# Reading an antibody interface on the HicB protein

## The starting design and how it sits

The target is a bacterial HicB protein, or possibly one domain of it.

Target sequence: MKHKGYEAVIKYSDEDETFIGEVINTSDILVFDGETVDEVRISFVSVVNEYLEDCEKEGKKPQKPFSGKFMTRINPALHQNIFVKARKTGVSLNKFVEKALEEKLSA

The starting binder is an antibody Fv, a heavy and a light variable domain.

Starting design: VH: QVQLVQSGAEVKKPGSSVKVSCKSSGGDFYLLTISWVRQAPGQGLDWMGGIVVYNGAAAYAQKFQGRVTISADIFSNTAYMELNSLTSEDTAVYFCARSFATYRQLTMRVWGQGTTVTVSS VL: QSALTQPPAVSGTPGQRVTISCSGSDSNIGRGYVNWYQQFPGTAPKLLIYSDNFRRSVVPDRFSGSKSGTSASLAISGLQSEDEAEYYCAAFDSSLKIAVFGGGTQLTVL

The two are predicted to dock like this:
């Protein structure tokens, strides 16, 4: 599903008894929902249009595909453990995390 | 089969605090907004506040600003609402509800069973 | 004191069509989307109508929503005794950046 260069994937949520859509080609979280194909498409178009309108009004540039920078939230104990292990092996935390992500993708 | 399961009923004294939990089953907790809505006996629904889970951004109704704190723990799929400086006017049923973090929308599709908080001396 | 205004009570007889109104402002109903919730005594609210007029698939088609300007309406055709409940409209308010509810309407089926 595509609108103004944004692409979304659709899945069904049993928990909410609705289809949920997520935009996949931006780092901003844009989600939408609807119980029929027509409702989902209307919601997608509305969410993208409103996002772009707000970006213009606030003087923000709309998010583009992937810069290599992103924010995550992880368990504090895990954060401490990977920090210590990266130091012990002589690599930055960033490089340690990047390597781990590469290994997960190759699995 | 989807559930928002809230912590049990509480009896509190004036001036104390209460913290209610709301555990969401299923996936996609990261994509949710969790709202807290209360209902005093014989009264209507009163939206207290909500949290966008993925970024931790919370918003509160003016009536509760300064007394309420809403948080979420993505690892346990649990949201919390803490209300401080309780008075007898805070006696109510407290509901959590989930919506997708859809831009400029709060469609509360699934509601918890409610938690009764009674404030009495 | 509710940002959205509903009549406190509405009644009808089985088979009738009843309408519950919801009045708001430009910053909520005017710019946003209206949801309708049904609540039976002692239970949590349930979503009936979302995005002004989209009906939940599990909700009977005799329930319908509409919006015009800063007002919204829930219509129930072919009224049944099981429809006796409290009904709330809700909308996102773009000025306050929060959700707002109507005061609720008790529907009685005579």
């Amino acid at each position: 599903m595509k609108h103004k260069g944004y692409e979304a994937v659709i899945k069904y949520s049993d928990e909410d008894e609705t289809f949920i859509g997520e935009v996949i080609n931006t780092s901003d979280i844009l989600v939408f929902d609807g119980e029929t194909v027509d409702e989902v498409r209307i919601s997608f178009v509305s969410v993208v249009n409103e996002y772009l309108e707000d970006c213009e009004k606030e003087g923000k540039k709309p998010q583009k595909p992937f810069s290599g920078k992103f924010m995550t939230r992880i368990n504090p104990a895990l954060h401490q453990n990977i920090f210590v292990k990266a130091r012990k092996t002589g690599v930055s935390l960033n490089k340690f995390v990047e390597k781990a992500l590469e290994e997960k993708l190759s699995a | 089969q989807v559930q928002l399961v809230q912590s049990g009923a509480e009896v509190k004294k004036p001036g104390s605090s209460v913290k209610v939990s709301c555990k969401s089953s299923g996936g996609d907790f990261y994509l949710l907004t969790i709202s807290w809505v209360r209902q005093a006996p014989g009264q209507g629904l009163d939206w207290m506040g909500g949290i966008v889970v993925y970024n931790g951004a919370a918003a509160y109704a003016q009536k509760f600003q300064g007394r309420v704190t809403i948080s979420a723990d993505i690892f346990s799929n649990t949201a919390y609402m803490e209300l401080n400086s309780l008075t007898s006017e805070d006696t109510a049923v407290y509901f959590c509800a989930r919506s997708f973090a859809t831009y400029r929308q709060l469609t509360m599709r699934v509601w918890g069973q409610g938690t009764t908080v009674t404030v009495s001396s | 004191q509710s940002a959205l205004t509903q009549p406190p009570a509405v009644s009808g007889t089985p088979g009738q069509r009843v309408t519950i109104s919801c009045s708001g402002s430009d910053s909520n109903i005017g710019r946003g989307y209206v949801n309708w919730y049904q609540q039976f005594p002692g239970t949590a609210p349930k979503l009936l109508i979302y995005s002004d007029n989209f009906r939940r698939s599990v909700v009977p088609d005799r329930f319908s929503g509409s919006k015009s300007g800063t007002s919204a309406s829930l219509a129930i055709s072919g009224l049944q005794s099981e429809d006796e409940a409290e009904y709330y409209c809700a909308a996102f308010d773009s000025s306050l950046k929060i959700a707002v509810f109507g005061g609720g309407t008790q529907l009685t089926v005579l």

Binder residues carry the prefix H: or L:, target residues carry none, and numbering runs sequentially along each chain shown. All structures and effects here were computed, by comparing predicted interfaces, and none was measured; whether any design really binds is unknown.

The site combined strand residues, the loops beside them and a helical face, and it was rich in acids. In the starting model, CDR-H3 crossed its middle. H:F100 lay against D16, T18, I20 and D33, while H:R98, H:R104 and H:R109 formed salt bridges with D16, with D54, and with D33 and E35. CDR-H1 and CDR-H2 lay nearer I29 and V31. On the light chain, L:Y50, L:R56 and L:S57 gathered around E35, and L:F54 covered E39 and I42. Two lysines, K11 and K57, interrupted the negative surface.

## The first two heavy-chain loops and a light-chain neighbor

The first mutant was H:G26S/L:Y33D. H:G26, in CDR-H1, lay close to E15 without a firm contact, and L:Y33, in CDR-L1, hydrogen-bonded to E50. The predicted effect was close to neutral, so the starting design remained the current lead. H:S26 gained a hydrogen bond to E15, but L:D33 placed a negative charge near E50. A small gain and a small cost may have offset each other, though the pair cannot be separated.

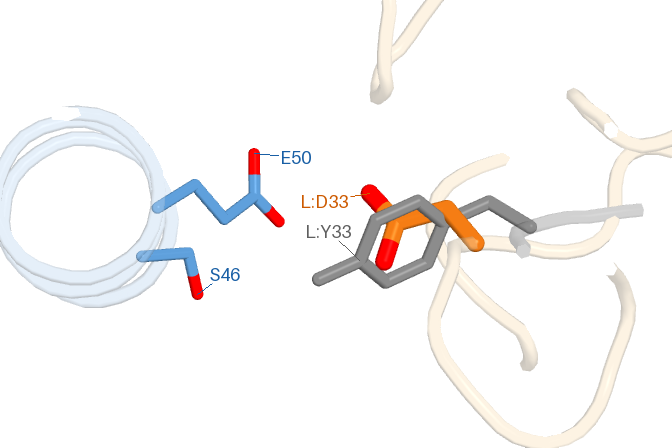
L:Y33D near the target's S46 and E50, with the old side chain in gray, the new one in orange and target residues in blue. The close-ups each come from a single predicted structure, whose polar contacts are dashed; only those that persist from model to model count as bonds in the text.

The next mutant changed one CDR-H2 residue, H:Y54R. The tyrosine had packed against I29. The predicted effect was positive, and H:Y54R became the current lead. The arginine kept the contact with I29 and added a salt bridge with E22. Several contacts elsewhere were lost, including the one between H:L31 and V31, but pairing a positive charge with an acid plausibly outweighed them.

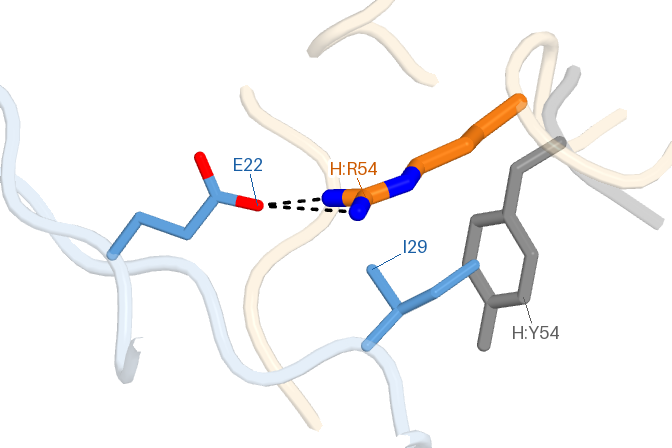
H:Y54R beside the target's E22 and I29.

The H:G27D/H:A101V mutant joined a CDR-H1 change to one in CDR-H3. The backbone of H:G27 had hydrogen-bonded to E15, and H:A101 sat near V31 with little real contact. The predicted effect was negligible, and the current lead stayed in place. H:D27 formed a salt bridge with K11, while H:V101 came no closer to V31 in any lasting way. Meanwhile H:V2 lost its packing on E15 and D16, and H:F100 let go of T18. The new salt bridge may simply have been paid for by these losses.

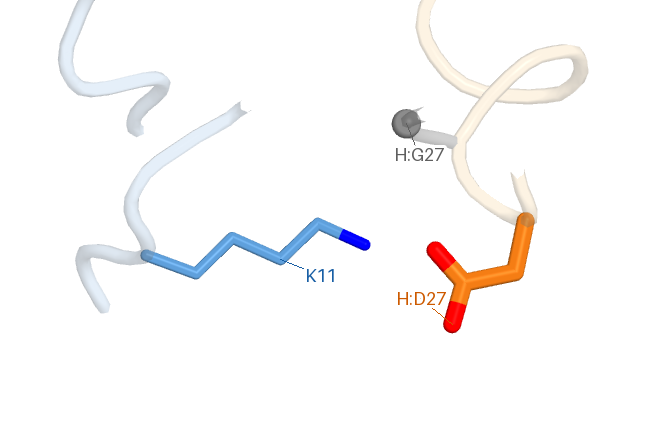
H:G27D near the target's K11, with the old binder laid onto the new pose.

## CDR-H3 along the strand, and the light-chain loops beside it

The next mutant was H:T102N/L:Y33H. In the current lead, H:T102 packed on V31 and hydrogen-bonded to D33, while L:Y33 contacted S46. The predicted effect was positive, and both mutations were carried forward. The backbones of H:N102 and its neighbor H:A101 now hydrogen-bonded with that of V31, and L:H33 hydrogen-bonded to E50. Closer pairing of CDR-H3 with the target strand may have helped, but the share owed to each mutation is unknown.

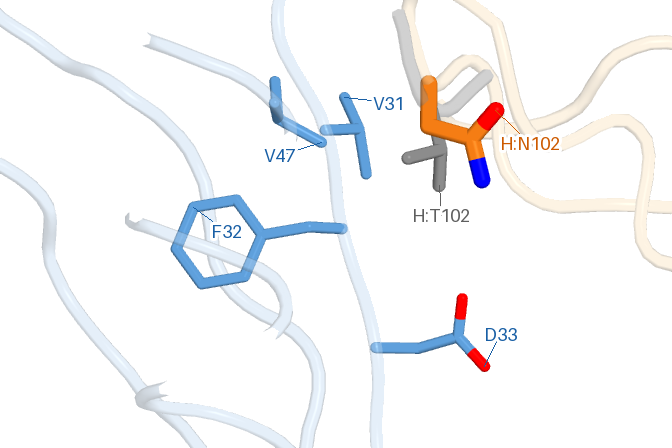
H:T102N near the target's V31, F32, D33 and V47, with the old binder laid onto the new pose.

Two more CDR-H3 positions changed in H:Q105D/H:T107R. H:Q105 had only loose contacts with S43, S46, V47 and E50, and H:T107 had no steady partner. Here too the predicted effect was positive, and the double mutant became the current lead. H:R107 formed a salt bridge with D33, and its side chain also hydrogen-bonded to the D33 backbone and to S43. H:D105 made no steady contact, so the arginine is the likelier source of the gain.

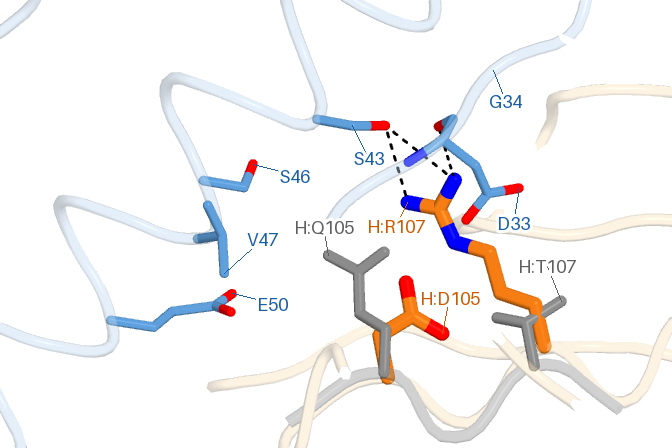
H:T107R and H:Q105D near the target's D33, G34, S43, S46, V47 and E50.

The H:Y30S/H:R109I mutant touched CDR-H1 and CDR-H3. H:Y30 no longer had a steady contact in the current lead. H:R109 packed on T18, formed a salt bridge with E35 and hydrogen-bonded to the D16 backbone. The predicted effect was negative, and the lead was kept. H:S30 contacted nothing steadily, and H:I109 came only near D33. Isoleucine has no charge to offer E35, which probably mattered more than the change at position 30.

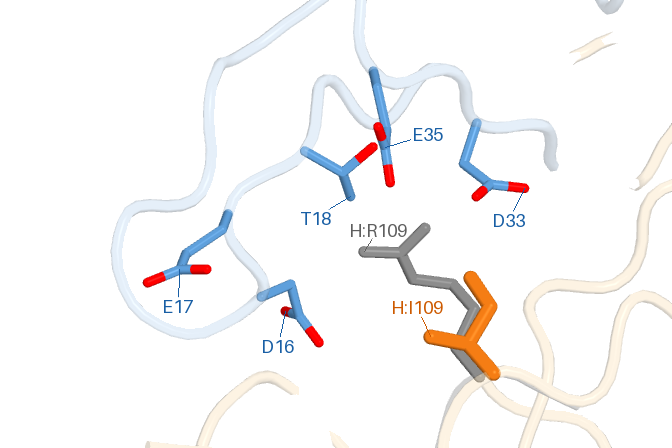
H:R109I near the target's D16, E17, T18, D33 and E35.

Next came H:R107A/L:R31W. H:R107 held D33 and S43 as described above, and L:R31 formed a salt bridge with E53 while lying close to the like-charged K57. The predicted effect was strongly negative, so neither mutation was kept. H:A107 had no steady contact, whereas L:W31 packed on D54 and hydrogen-bonded to it. Both mutations removed a positive charge from an acidic surface, a likely joint cause.

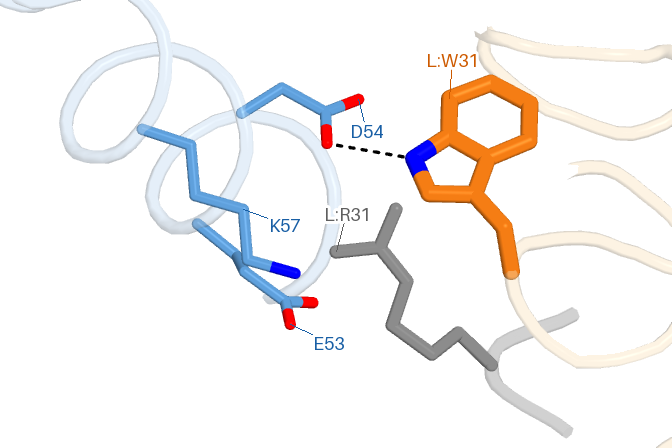
L:R31W near the target's E53, D54 and K57.

The H:N102L/L:F54R mutant paired CDR-H3 with CDR-L2. The side chain of H:N102 lay only loosely near V31 and V47, while L:F54 packed on E39 and I42. Again the predicted effect was strongly negative, and the current lead stood. H:L102 gained no firm contact, and L:R54 kept E39 but lost I42. Losing the aromatic cover over I42 may have contributed, but this mutant alone cannot divide the blame.

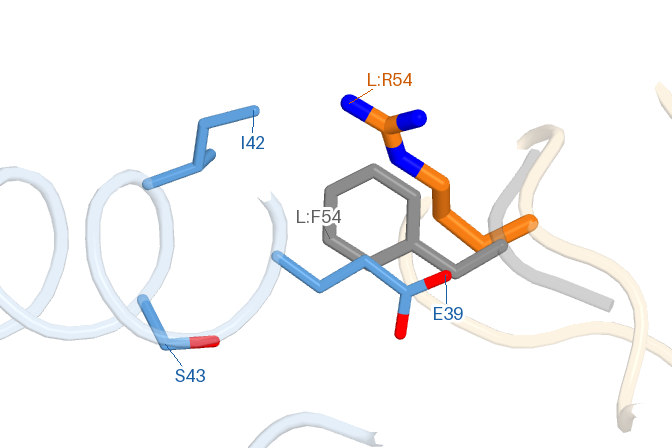
L:F54R near the target's E39, I42 and S43.

## CDR-L2 around E35, and the polar contacts of the heavy chain

L:S57K changed a CDR-L2 residue that hydrogen-bonded to E35 through both its backbone and its side chain. There was almost no predicted effect, and the lead did not change. The lysine kept the backbone hydrogen bond and packed on E35, but no salt bridge appeared. The surviving backbone contact may explain why so little shifted.

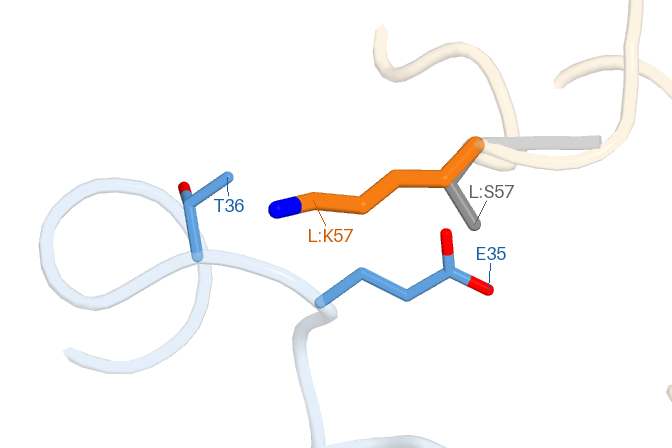
L:S57K near the target's E35 and T36.

H:R54N/L:R56F altered two arginines. H:R54 paired with E22 and packed on I29; L:R56 formed a salt bridge with E35. The predicted effect was strongly negative, and the lead stayed. H:N54 still packed on I29 but lost E22, and L:F56 only grazed E35. Two salt bridges had gone at once, a reasonable explanation for the combined loss.

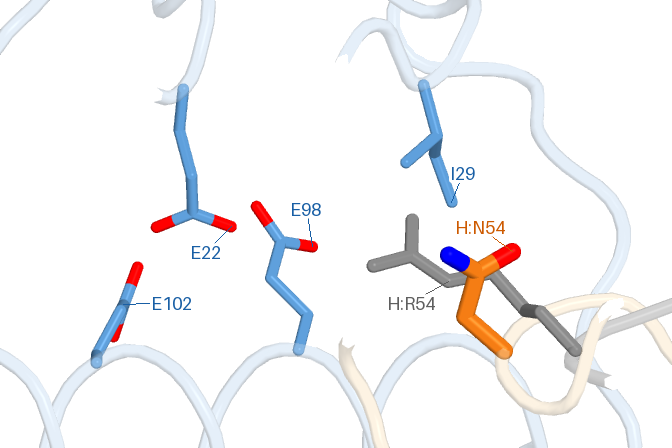
H:R54N near the target's E22, I29, E98 and E102.

L:F54R was then tried alone against the same contacts with E39 and I42. The predicted effect was negative, though less so than when H:N102L accompanied it, and the lead was retained. The arginine again kept E39 and lost I42, without a listed salt bridge. So phenylalanine seems better suited to this spot, probably because it is nonpolar and can cover I42.

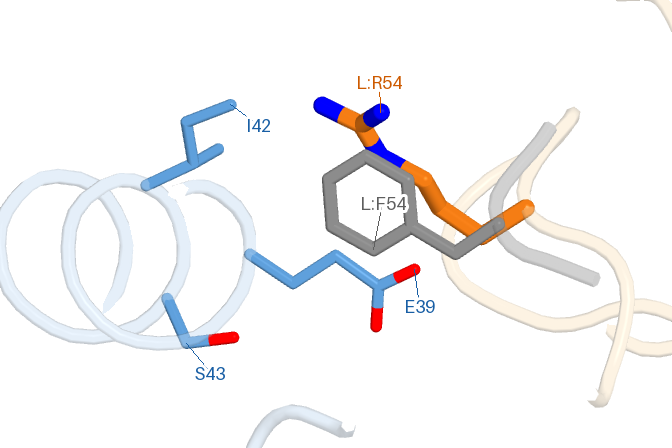
L:F54R, as a single mutation, near the target's E39, I42 and S43.

H:R98N/H:R107N changed two CDR-H3 arginines, one paired with D16 and the other bound to D33 and S43. The predicted effect was strongly negative, and the lead was unchanged. H:N98 had no steady contact, and H:N107 merely brushed D33. Asparagine is polar but uncharged, so it could not replace either salt bridge.

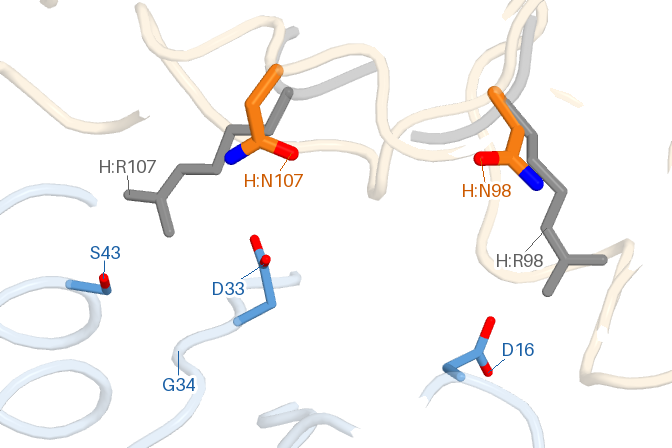
H:R107N and H:R98N near the target's D16, D33, G34 and S43.

In L:R55Q/L:S94G, the old arginine lay loosely near E35 and E39, and the serine, in CDR-L3, had no steady contact. The predicted effect was essentially nil, leaving the lead as it was. L:Q55 stayed just as loosely placed, and L:G94 contacted nothing. Neither residue had much to lose.

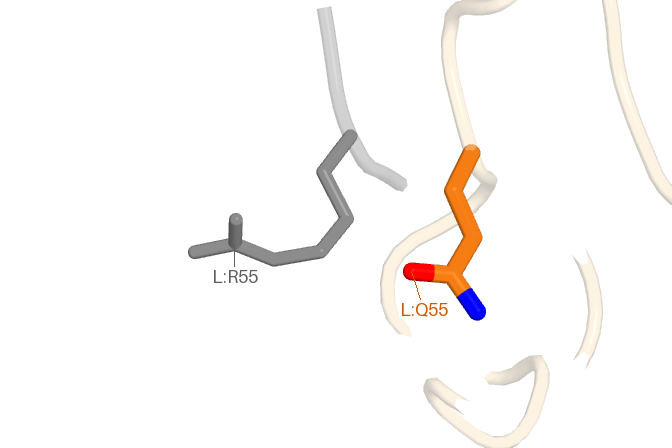
L:R55Q, with no target residue close enough to be drawn.

H:Y30G/L:S57F returned to two familiar positions: H:Y30 without a steady contact, and L:S57 with its two kinds of hydrogen bond to E35. The predicted effect was again about neutral, and the lead held. H:G30 made no contact, while L:F57 kept only the backbone hydrogen bond. That bond may be the part of position 57 that counts.

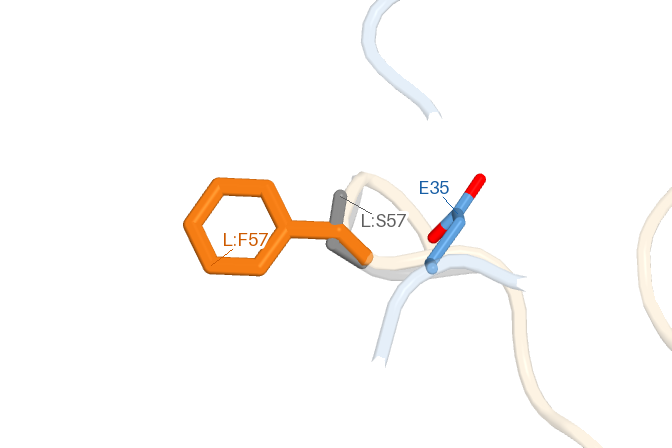
L:S57F near the target's E35.

L:S57I tested another nonpolar residue at the same place and against the same contacts. The predicted effect was too small to matter, so the lead remained. The isoleucine kept the backbone hydrogen bond and packed on E35, which fits the pattern of the lysine and phenylalanine.

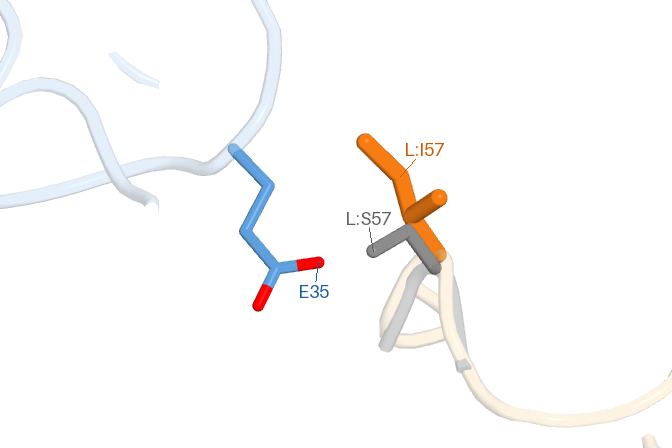
L:S57I near the target's E35.

## The nonpolar strand and the edges of the site

The H:L31N/H:A101L mutant changed two residues that packed on V31; H:A101 also shared a backbone hydrogen bond with it. The predicted effect was negative, and the lead was kept. H:N31 only skimmed E22 and V31. H:L101 kept the backbone bond but packed on I29 instead of V31. Weaker nonpolar cover over V31 is a plausible reason, with the two contributions unresolved.

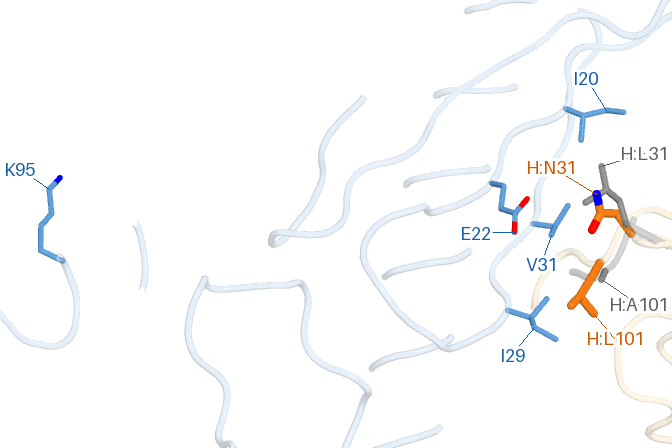
H:A101L and H:L31N near the target's I20, E22, I29, V31 and K95.

L:Y50F removed a single hydroxyl group. The tyrosine side chain had hydrogen-bonded to the E35 backbone and to E39. The predicted effect was negative, and the lead stayed. L:F50 only grazed E39. Phenylalanine cannot make those hydrogen bonds, which probably accounts for much of the loss.

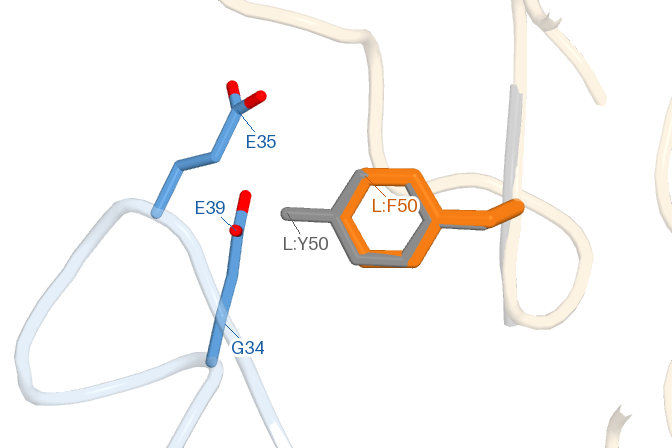
L:Y50F near the target's G34, E35 and E39.

H:F100E/H:Y103F changed two aromatic residues of CDR-H3. H:F100 packed across D16, T18, I20, V31 and D33, and H:Y103 packed on D54. The predicted effect was strongly negative, and the lead was not replaced. H:E100 still touched I20, V31 and D33, but now set its negative charge near D16 and D33; H:F103 had no steady contact. Like-charge repulsion is a likely contributor, though the mutations were not tested apart.

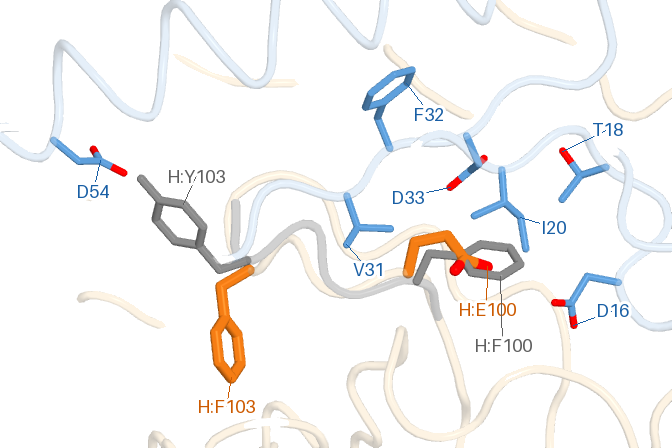
H:F100E and H:Y103F near the target's D16, T18, I20, V31, F32, D33 and D54.

The overall best design was therefore the lead set by H:Q105D/H:T107R, which also carried H:Y54R, H:T102N and L:Y33H. Its predicted effect relative to the starting design was strongly positive, and its modelled interface was confident.

Final design: VH: QVQLVQSGAEVKKPGSSVKVSCKSSGGDFYLLTISWVRQAPGQGLDWMGGIVVRNGAAAYAQKFQGRVTISADIFSNTAYMELNSLTSEDTAVYFCARSFANYRDLRMRVWGQGTTVTVSS VL: QSALTQPPAVSGTPGQRVTISCSGSDSNIGRGHVNWYQQFPGTAPKLLIYSDNFRRSVVPDRFSGSKSGTSASLAISGLQSEDEAEYYCAAFDSSLKIAVFGGGTQLTVL

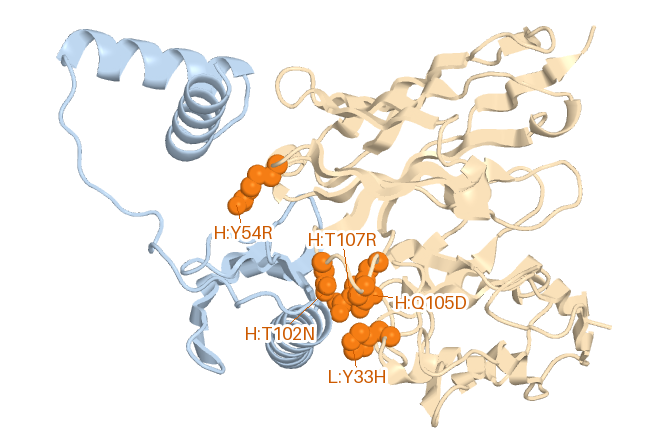
The whole final complex, with the target in pale blue, the binder in pale orange and the side chains that differ from the start as orange spheres.

## What this target wants from a binder

The predictions favor positive side chains facing the acids. Arginine at H:54 served E22 while still covering I29, and arginines at H:98, H:107, H:109 and L:56 met D16, D33, E35 and E35 respectively. Uncharged replacements at these four positions accompanied losses, but always in double mutants, so their individual weights remain uncertain.

Between the charges, the strand favors nonpolar cover: an aromatic residue at H:100, leucine at H:31 and a small alanine at H:101, where a larger leucine, tested alongside H:L31N, brought no gain. On the helix, phenylalanine at L:54 suits E39 and I42 better than arginine, a point supported by a single mutation. So is the need for tyrosine's hydroxyl at L:50.

Position L:57 tolerated lysine, phenylalanine and isoleucine, all of which kept the backbone hydrogen bond to E35. What the predictions advise against is trading away the paired arginines, uncovering V31 or I42, or placing an acid among D16 and D33.